Target: the DUF4926 domain-containing protein from Entotheonella.

Target sequence: MMQKKPTCYDVVAVLQDVPDQGVKAGWVGTVVEVLDEDIFLVEFADTQGRTLLLPTLSGKKLLVLDALHAELTPV

Starting nanobody, numbered sequentially along the chain: QVQLQESGGGLVQPGGSLRLSCAASGSPVSKLTMGWYRQPPGKQREWVATIIGRGRTYYADSVKGRFAISRDNAKNTVYLQMNDLKPEDTAVYYCNAREGEKSSWGQGTQVTVSS

Predicted structure:
């Protein structure tokens, strides 16, 4: 089962809860450090860009999100 | 099996300073992701600061410029220097060590900022 390996500044979605670190499945964050072969420091921020959580997460629990193209609404 | 012992909490006036200590055993702090968290009265635990194995540091916006996380590898100890303390900094402060996804917590130390 191959998923993209996260790298710094990738946007990632959390695939399963990590209750010990206060993280829930479906959250979206940004990788800020690669700490080990499969361990990443992930930032979750509020709408003002303030960091709320900085958990350490296994890449097995992360999905790298590609840039999504926005569909313009026809007028 | 990382074990953590916190110290340095207490009562301080607004604008004052405290230094928290977290003595670790079971693994070198230089190979761990070490952090400070706090739980204000009646609120959930919140992240304060992190130092990773390479020495880079990260801070919550509410404490940037006032708090400094550091470590002494020879003493296997992590510190949180807290300056310009405010009443909203009142909380139980917890040290956290992460080795991969495995997390170890200290017992907590009370910091009270009150005039």
């Amino acid at each position: 089962m191959m998923q993209k390996k996260p790298t710094c500044y990738d946007v990632v979605a959390v695939l399963q809860d990590v209750p010990d670190q206060g993280v829930k499945a479906g959250w979206v964050g940004t990788v800020v450090e690669v700490l080990d072969e499969d361990i990443f420091l992930v930032e979750f921020a509020d709408t003002q860009g303030r960091t709320l959580l900085l958990p350490t997460l296994s890449g097995k629990k992360l999905l790298v999100l590609d840039a999504l193209h926005a569909e313009l609404t026809p007028v | 099996q990382v074990q953590l012992q916190e110290s340095g909490g207490g009562l301080v006036q607004p604008g004052g300073s405290l230094r928290l200590s977290c003595a670790a055993s079971g693994s070198p702090v230089s190979k761990l992701t070490m952090g400070w968290y706090r739980q204000p009265p009646g609120k959930q635990r919140e992240w304060v600061a992190t130092i990773i194995g390479r020495g880079r540091t990260y801070y919550a916006d509410s404490v940037k410029g006032r708090f400094a996380i550091s470590r002494d590898n020879a003493k296997n100890t992590v510190y949180l220097q807290m300056n310009d303390l405010k009443p909203e900094d009142t909380a139980v402060y917890y040290c956290n060590a992460r080795e991969g996804e495995k997390s170890s917590w200290g017992q907590g130390t009370q910091v009270t900022v009150s005039s």

All structures and effects of edits described here come from prediction, and none has been measured.

## Step 1: position 52

Changing I to G at position 52, in CDR2, is computed to be unfavorable, so the starting design remains the incumbent. I52 rests against target E33 and L35, whereas the glycine variant cannot be placed on the target with confidence. Removing the side chain probably costs a useful nonpolar contact and may also loosen the loop.

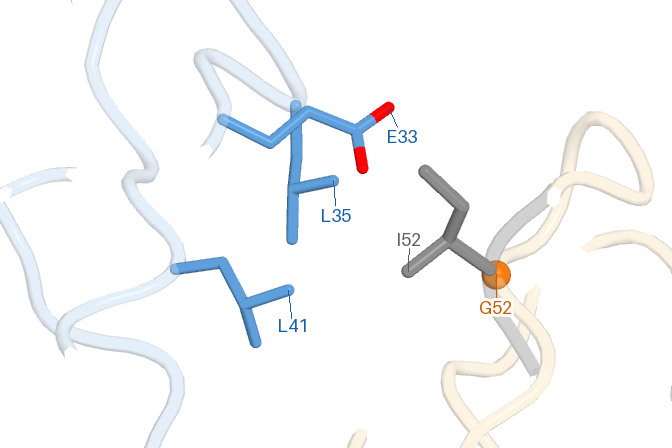
I to G at position 52 with target E33, L35 and L41; the old side chain is gray, the new one orange and the target's residues blue. Dashes in these pictures mark polar contacts in a single prediction; the text follows the consensus of the predictions, so the two can differ.

## Step 2: position 28

With P to I at position 28, in CDR1, predicted affinity is essentially unchanged, and the edit is not kept. Neither residue makes lasting contact with the target, which likely explains the indifference.

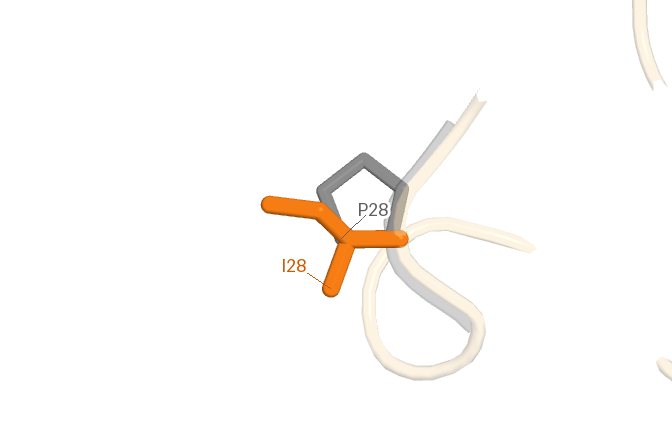
P to I at position 28, with no target residue near enough to show.

## Step 3: position 98

R to K at position 98, in CDR3, leaves computed binding about level, and the incumbent stays. Lysine lies against target Q21 and T56 as arginine does, but lacks its hydrogen bond to Q21. That bond appears to contribute little.

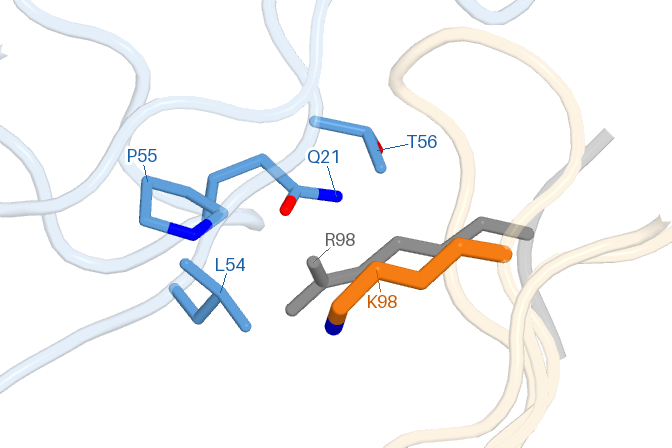
R to K at position 98 with target Q21, L54, P55 and T56.

## Step 4: position 98

The design with R to Y at position 98 is predicted to bind far better and becomes the incumbent. Tyrosine gives up the hydrogen bond to target Q21, keeps contact with Q21 and T56, and adds P55. An uncharged side chain with ample nonpolar surface plausibly suits this proline better than a charged one.

The framework also engages more widely. Binder Y37 now meets target L53 and hydrogen bonds to the backbone of L54, and binder Q44 reaches target L52, although binder Y58 loses contact with L54. Some of the gain may come from this broader fit.

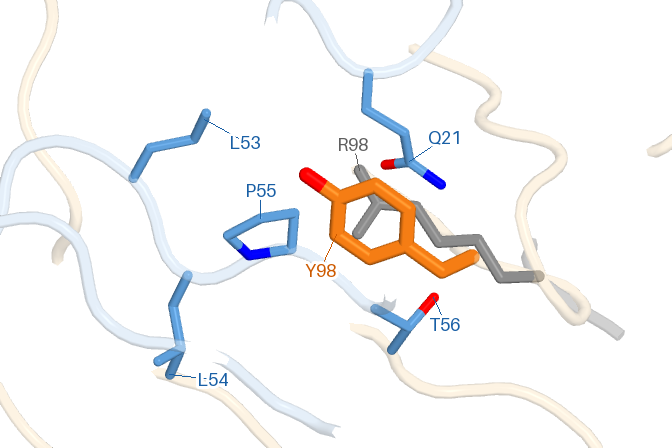
R to Y at position 98 with target Q21, L53, L54, P55 and T56.

## Step 5: positions 54, 101 and 103

R to G at position 54, E to W at position 101 and S to H at position 103 together come out far behind in the prediction and are dropped. In the incumbent, binder R54 forms a salt bridge with target E33 and a hydrogen bond to the V34 backbone. Binder E101 pairs with target K61 and bonds to the S58 backbone, while binder S103 bonds to the backbone of target D20. The variant has no reliable placement. Losing several polar anchors at once is a plausible cause, but no single edit can be blamed.

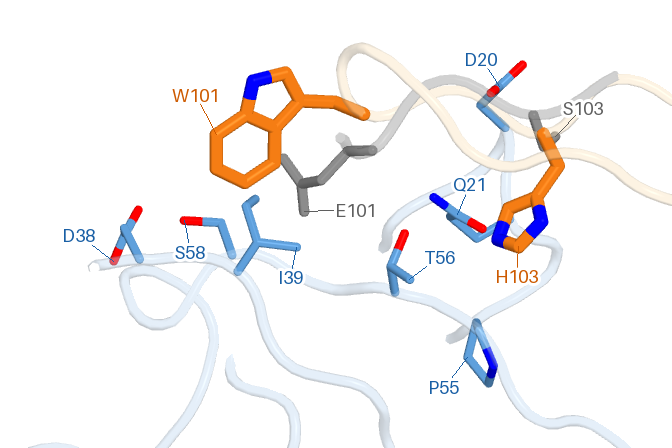
E to W at position 101 and S to H at position 103, overlaid on the earlier design's pose, with target residues including D20, Q21 and S58.

## Step 6: positions 33, 54 and 98

Computed binding goes down sharply with T to M at position 33, R to Y at position 54 and Y to M at position 98, and none is retained. Before the edits, binder T33 touches target T56, binder R54 pairs with target E33, and binder Y98 covers target Q21, P55 and T56. Afterward, the arrangement of the complex is uncertain. Crowding at position 33 or the loss of charge at 54 could contribute, but the three effects cannot be separated.

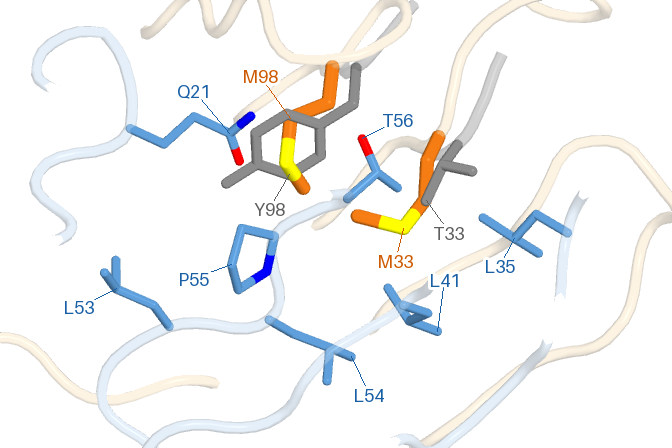
T to M at position 33 and Y to M at position 98, with target residues including Q21, L41, P55 and T56.

## Step 7: position 33

T to W at position 33, in CDR1, is computed to be strongly unfavorable, and the incumbent stands. The small threonine sits against target T56, while tryptophan yields no dependable binding geometry. The site probably lacks room for a large side chain, which would also fit the methionine in step 6.

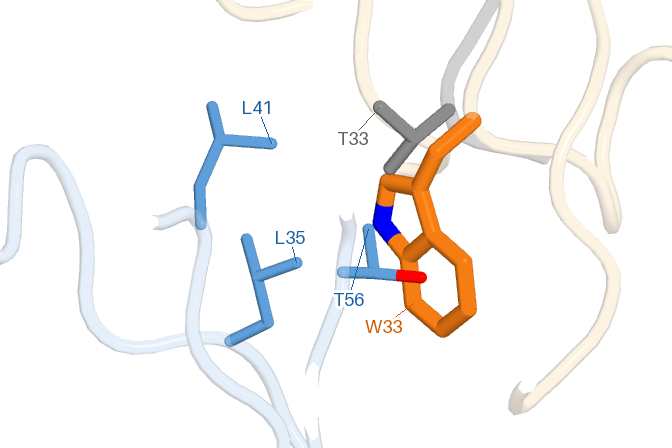
T to W at position 33 with target L35, L41 and T56.

## Step 8: position 103

Predicted affinity is lower after S to N at position 103, so serine stays. Its hydrogen bond to the backbone of target D20 gives way to glancing contact with D20 and Q21. Three framework interactions also vanish: binder Q44 with target L52, the salt bridge from binder E46 to target R50, and the backbone hydrogen bond between binder W47 and target T51. The longer side chain may shift how the whole nanobody sits.

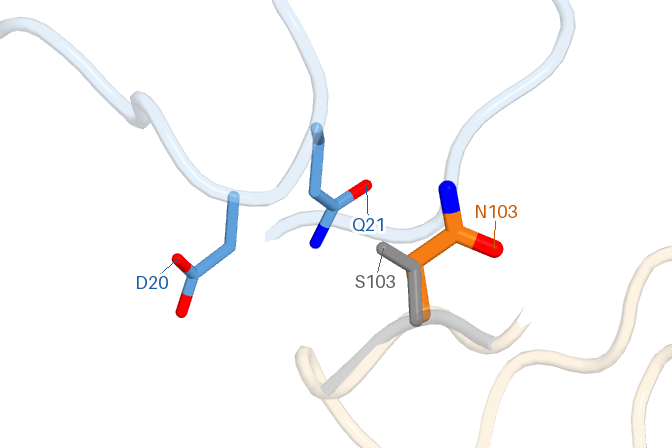
S to N at position 103 with target D20 and Q21.

## Step 9: position 101

The variant with E to K at position 101 is predicted to bind worse and is set aside. Glutamate lies along target L57, S58 and K61, with a salt bridge to K61 and a hydrogen bond to the S58 backbone. Lysine loses both bonds, though it keeps the backbone bond to target Q21. It finds a new salt bridge with target D38 and touches I39, but also approaches the positive K60. The lysine-rich surroundings seem better matched by an acid.

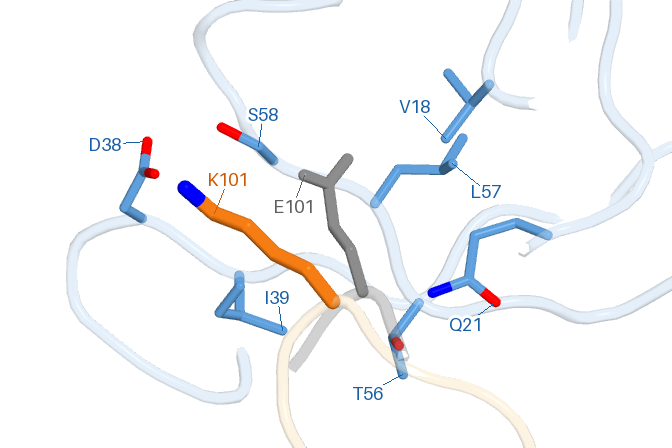
E to K at position 101 with target residues including Q21, D38, I39, L57 and S58.

## Step 10: position 100

G to E at position 100, in CDR3, comes out behind in the prediction and is not adopted. The glycine backbone hydrogen bonds to target T56, whereas glutamate loses this bond and only grazes I39 and T56. The same three framework interactions disappear as in step 8. A side chain here may keep the loop from approaching the target closely.

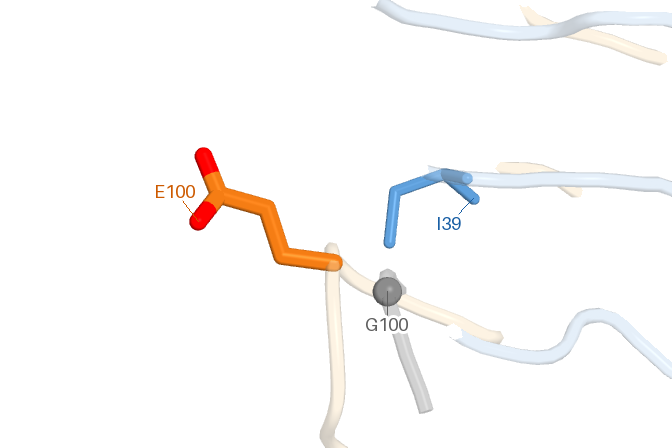
G to E at position 100 with target I39.

## Step 11: position 50

With T to R at position 50, in CDR2, predicted affinity is much lower, and threonine is kept. T50 touches target L54. Arginine retains that contact, adds target L41 and hydrogen bonds to the L54 backbone, while binder Y58 gains contact with target E33. However, binder Q44 leaves target L52, and binder W47 loses its backbone bond to target T51. The likely cost of placing a long, charged group among leucines, together with the disturbed framework, seems to outweigh the added contacts.

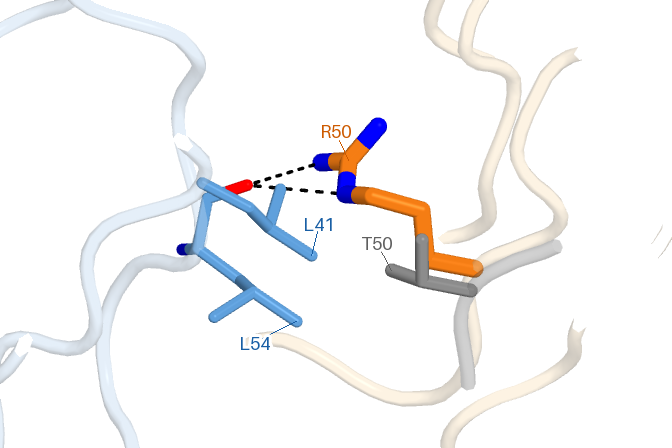
T to R at position 50 with target L41 and L54.

## Step 12: position 102

K to T at position 102 makes no appreciable difference to computed binding, so the incumbent is unchanged. Lysine only brushes target D20 and Q21, and threonine only Q21, suggesting a peripheral position. Binder R54 loses its hydrogen bond to the backbone of target V34 without evident cost.

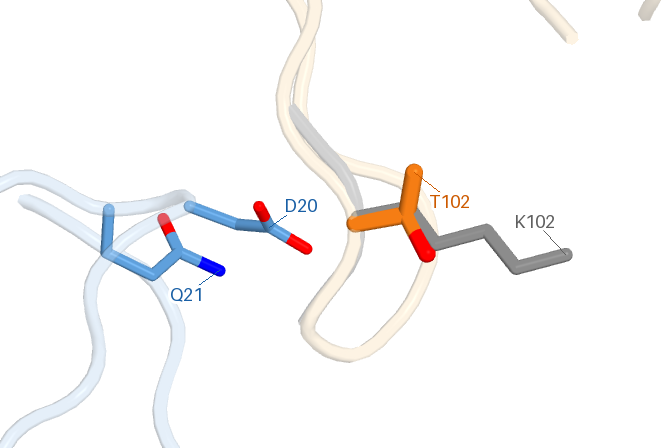
K to T at position 102 with target D20 and Q21.

## Step 13: position 98

Computed binding goes down with Y to F at position 98, and tyrosine stays. Both rings lie against target Q21, P55 and T56, so the contacts do not explain the difference. The edit removes only a hydroxyl, for which no hydrogen bond to the target is seen.

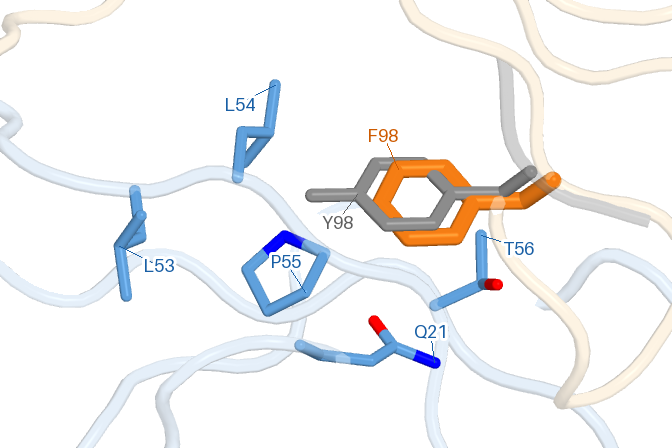
Y to F at position 98 with target Q21, L53, L54, P55 and T56.

## Step 14: position 58

Y to H at position 58, in CDR2, is computed to be favorable and gives a new incumbent. Tyrosine touches target V32 and L41 and hydrogen bonds to E33. Histidine keeps V32 and the hydrogen bond, but trades L41 for closer contact with E33, which binder R56 now also touches. The smaller polar ring may fit more comfortably beside this acidic residue.

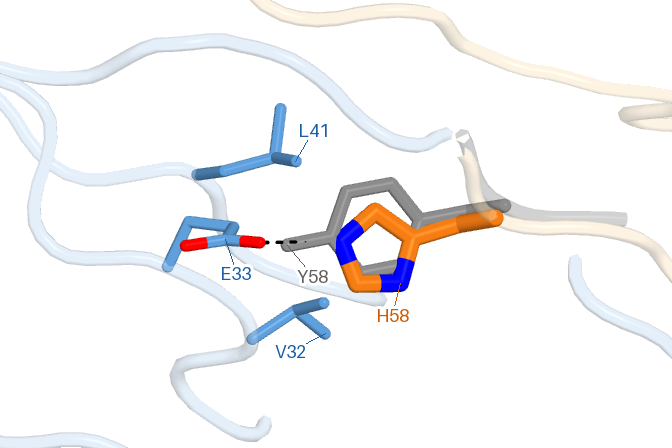
Y to H at position 58 with target V32, E33 and L41.

## Step 15: positions 52, 53 and 98

Combining I to V at position 52, G to S at position 53 and Y to M at position 98 comes out ahead in the prediction, and all three enter the incumbent. V52 preserves the contacts with target E33 and L35, S53 has no stable target contact, just as glycine had none, and M98 still covers target Q21, P55 and T56. Binder E101 gains target V18, while binder S103 loses its hydrogen bonds to target D20.

These contacts do not clearly account for the gain, and no one edit can take credit. Position 98 evidently needs no ring in this setting, suggesting that M98 alone does not explain step 6.

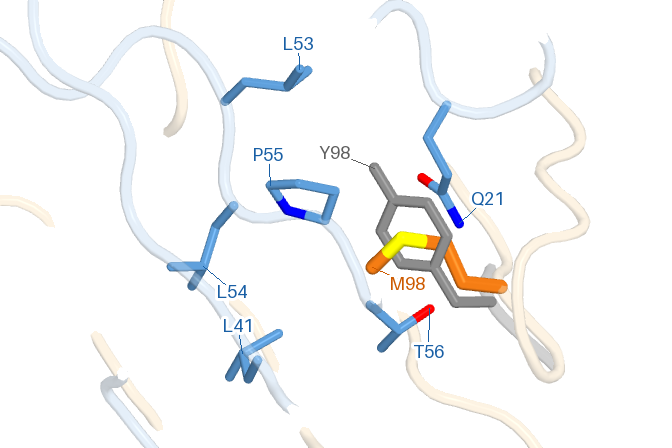
Y to M at position 98 with target residues including Q21, L54, P55 and T56.

## Step 16: position 100

Predicted affinity is lower with G to V at position 100, and glycine remains. Valine reaches target I39 but forfeits the backbone hydrogen bond to T56. Binder M98 also loses target T56, and binder E101 loses target L57 and its backbone bond to Q21. Since charged and nonpolar replacements both fall behind, glycine's small size or backbone flexibility is probably what counts.

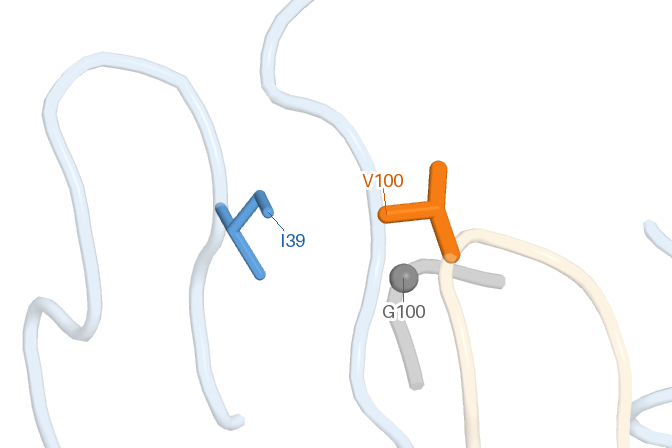
G to V at position 100 with target I39.

## The final design and the target's preferences

The best design overall is the incumbent from step 15, which differs from the start by V52, S53, H58 and M98. It is predicted to bind far better than the starting nanobody, through a confidently modelled interface.

Final sequence: QVQLQESGGGLVQPGGSLRLSCAASGSPVSKLTMGWYRQPPGKQREWVATIVSRGRTHYADSVKGRFAISRDNAKNTVYLQMNDLKPEDTAVYYCNAMEGEKSSWGQGTQVTVSS

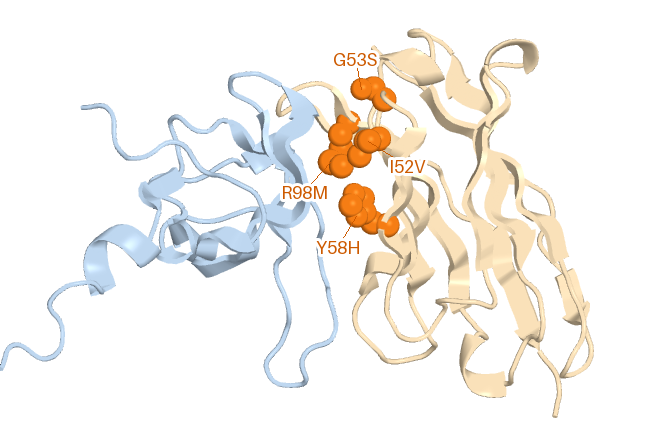
The final complex, with the target pale blue, the binder pale orange and the side chains that differ from the start as orange spheres.

In CDR3, the predictions favor an uncharged side chain at position 98 against target Q21, P55 and T56. Tyrosine serves, as does methionine alongside V52 and S53, while phenylalanine trails tyrosine. They also favor glycine at 100 for the backbone bond to target T56, glutamate at 101 beside target S58 and K61, and serine over asparagine at 103.

In CDR2, they favor a branched nonpolar residue at 52 against target E33 and L35, and histidine at 58 beside target V32 and E33. Framework residues Y37, Q44 and W47 hold the target's stretch from T51 to L54, and losses there accompany several unfavorable edits.

The changes to avoid, by these predictions, are bulk at position 33, arginine at 50, glycine at 52, a side chain at 100 and charge reversal at 101, even where they bring new contacts.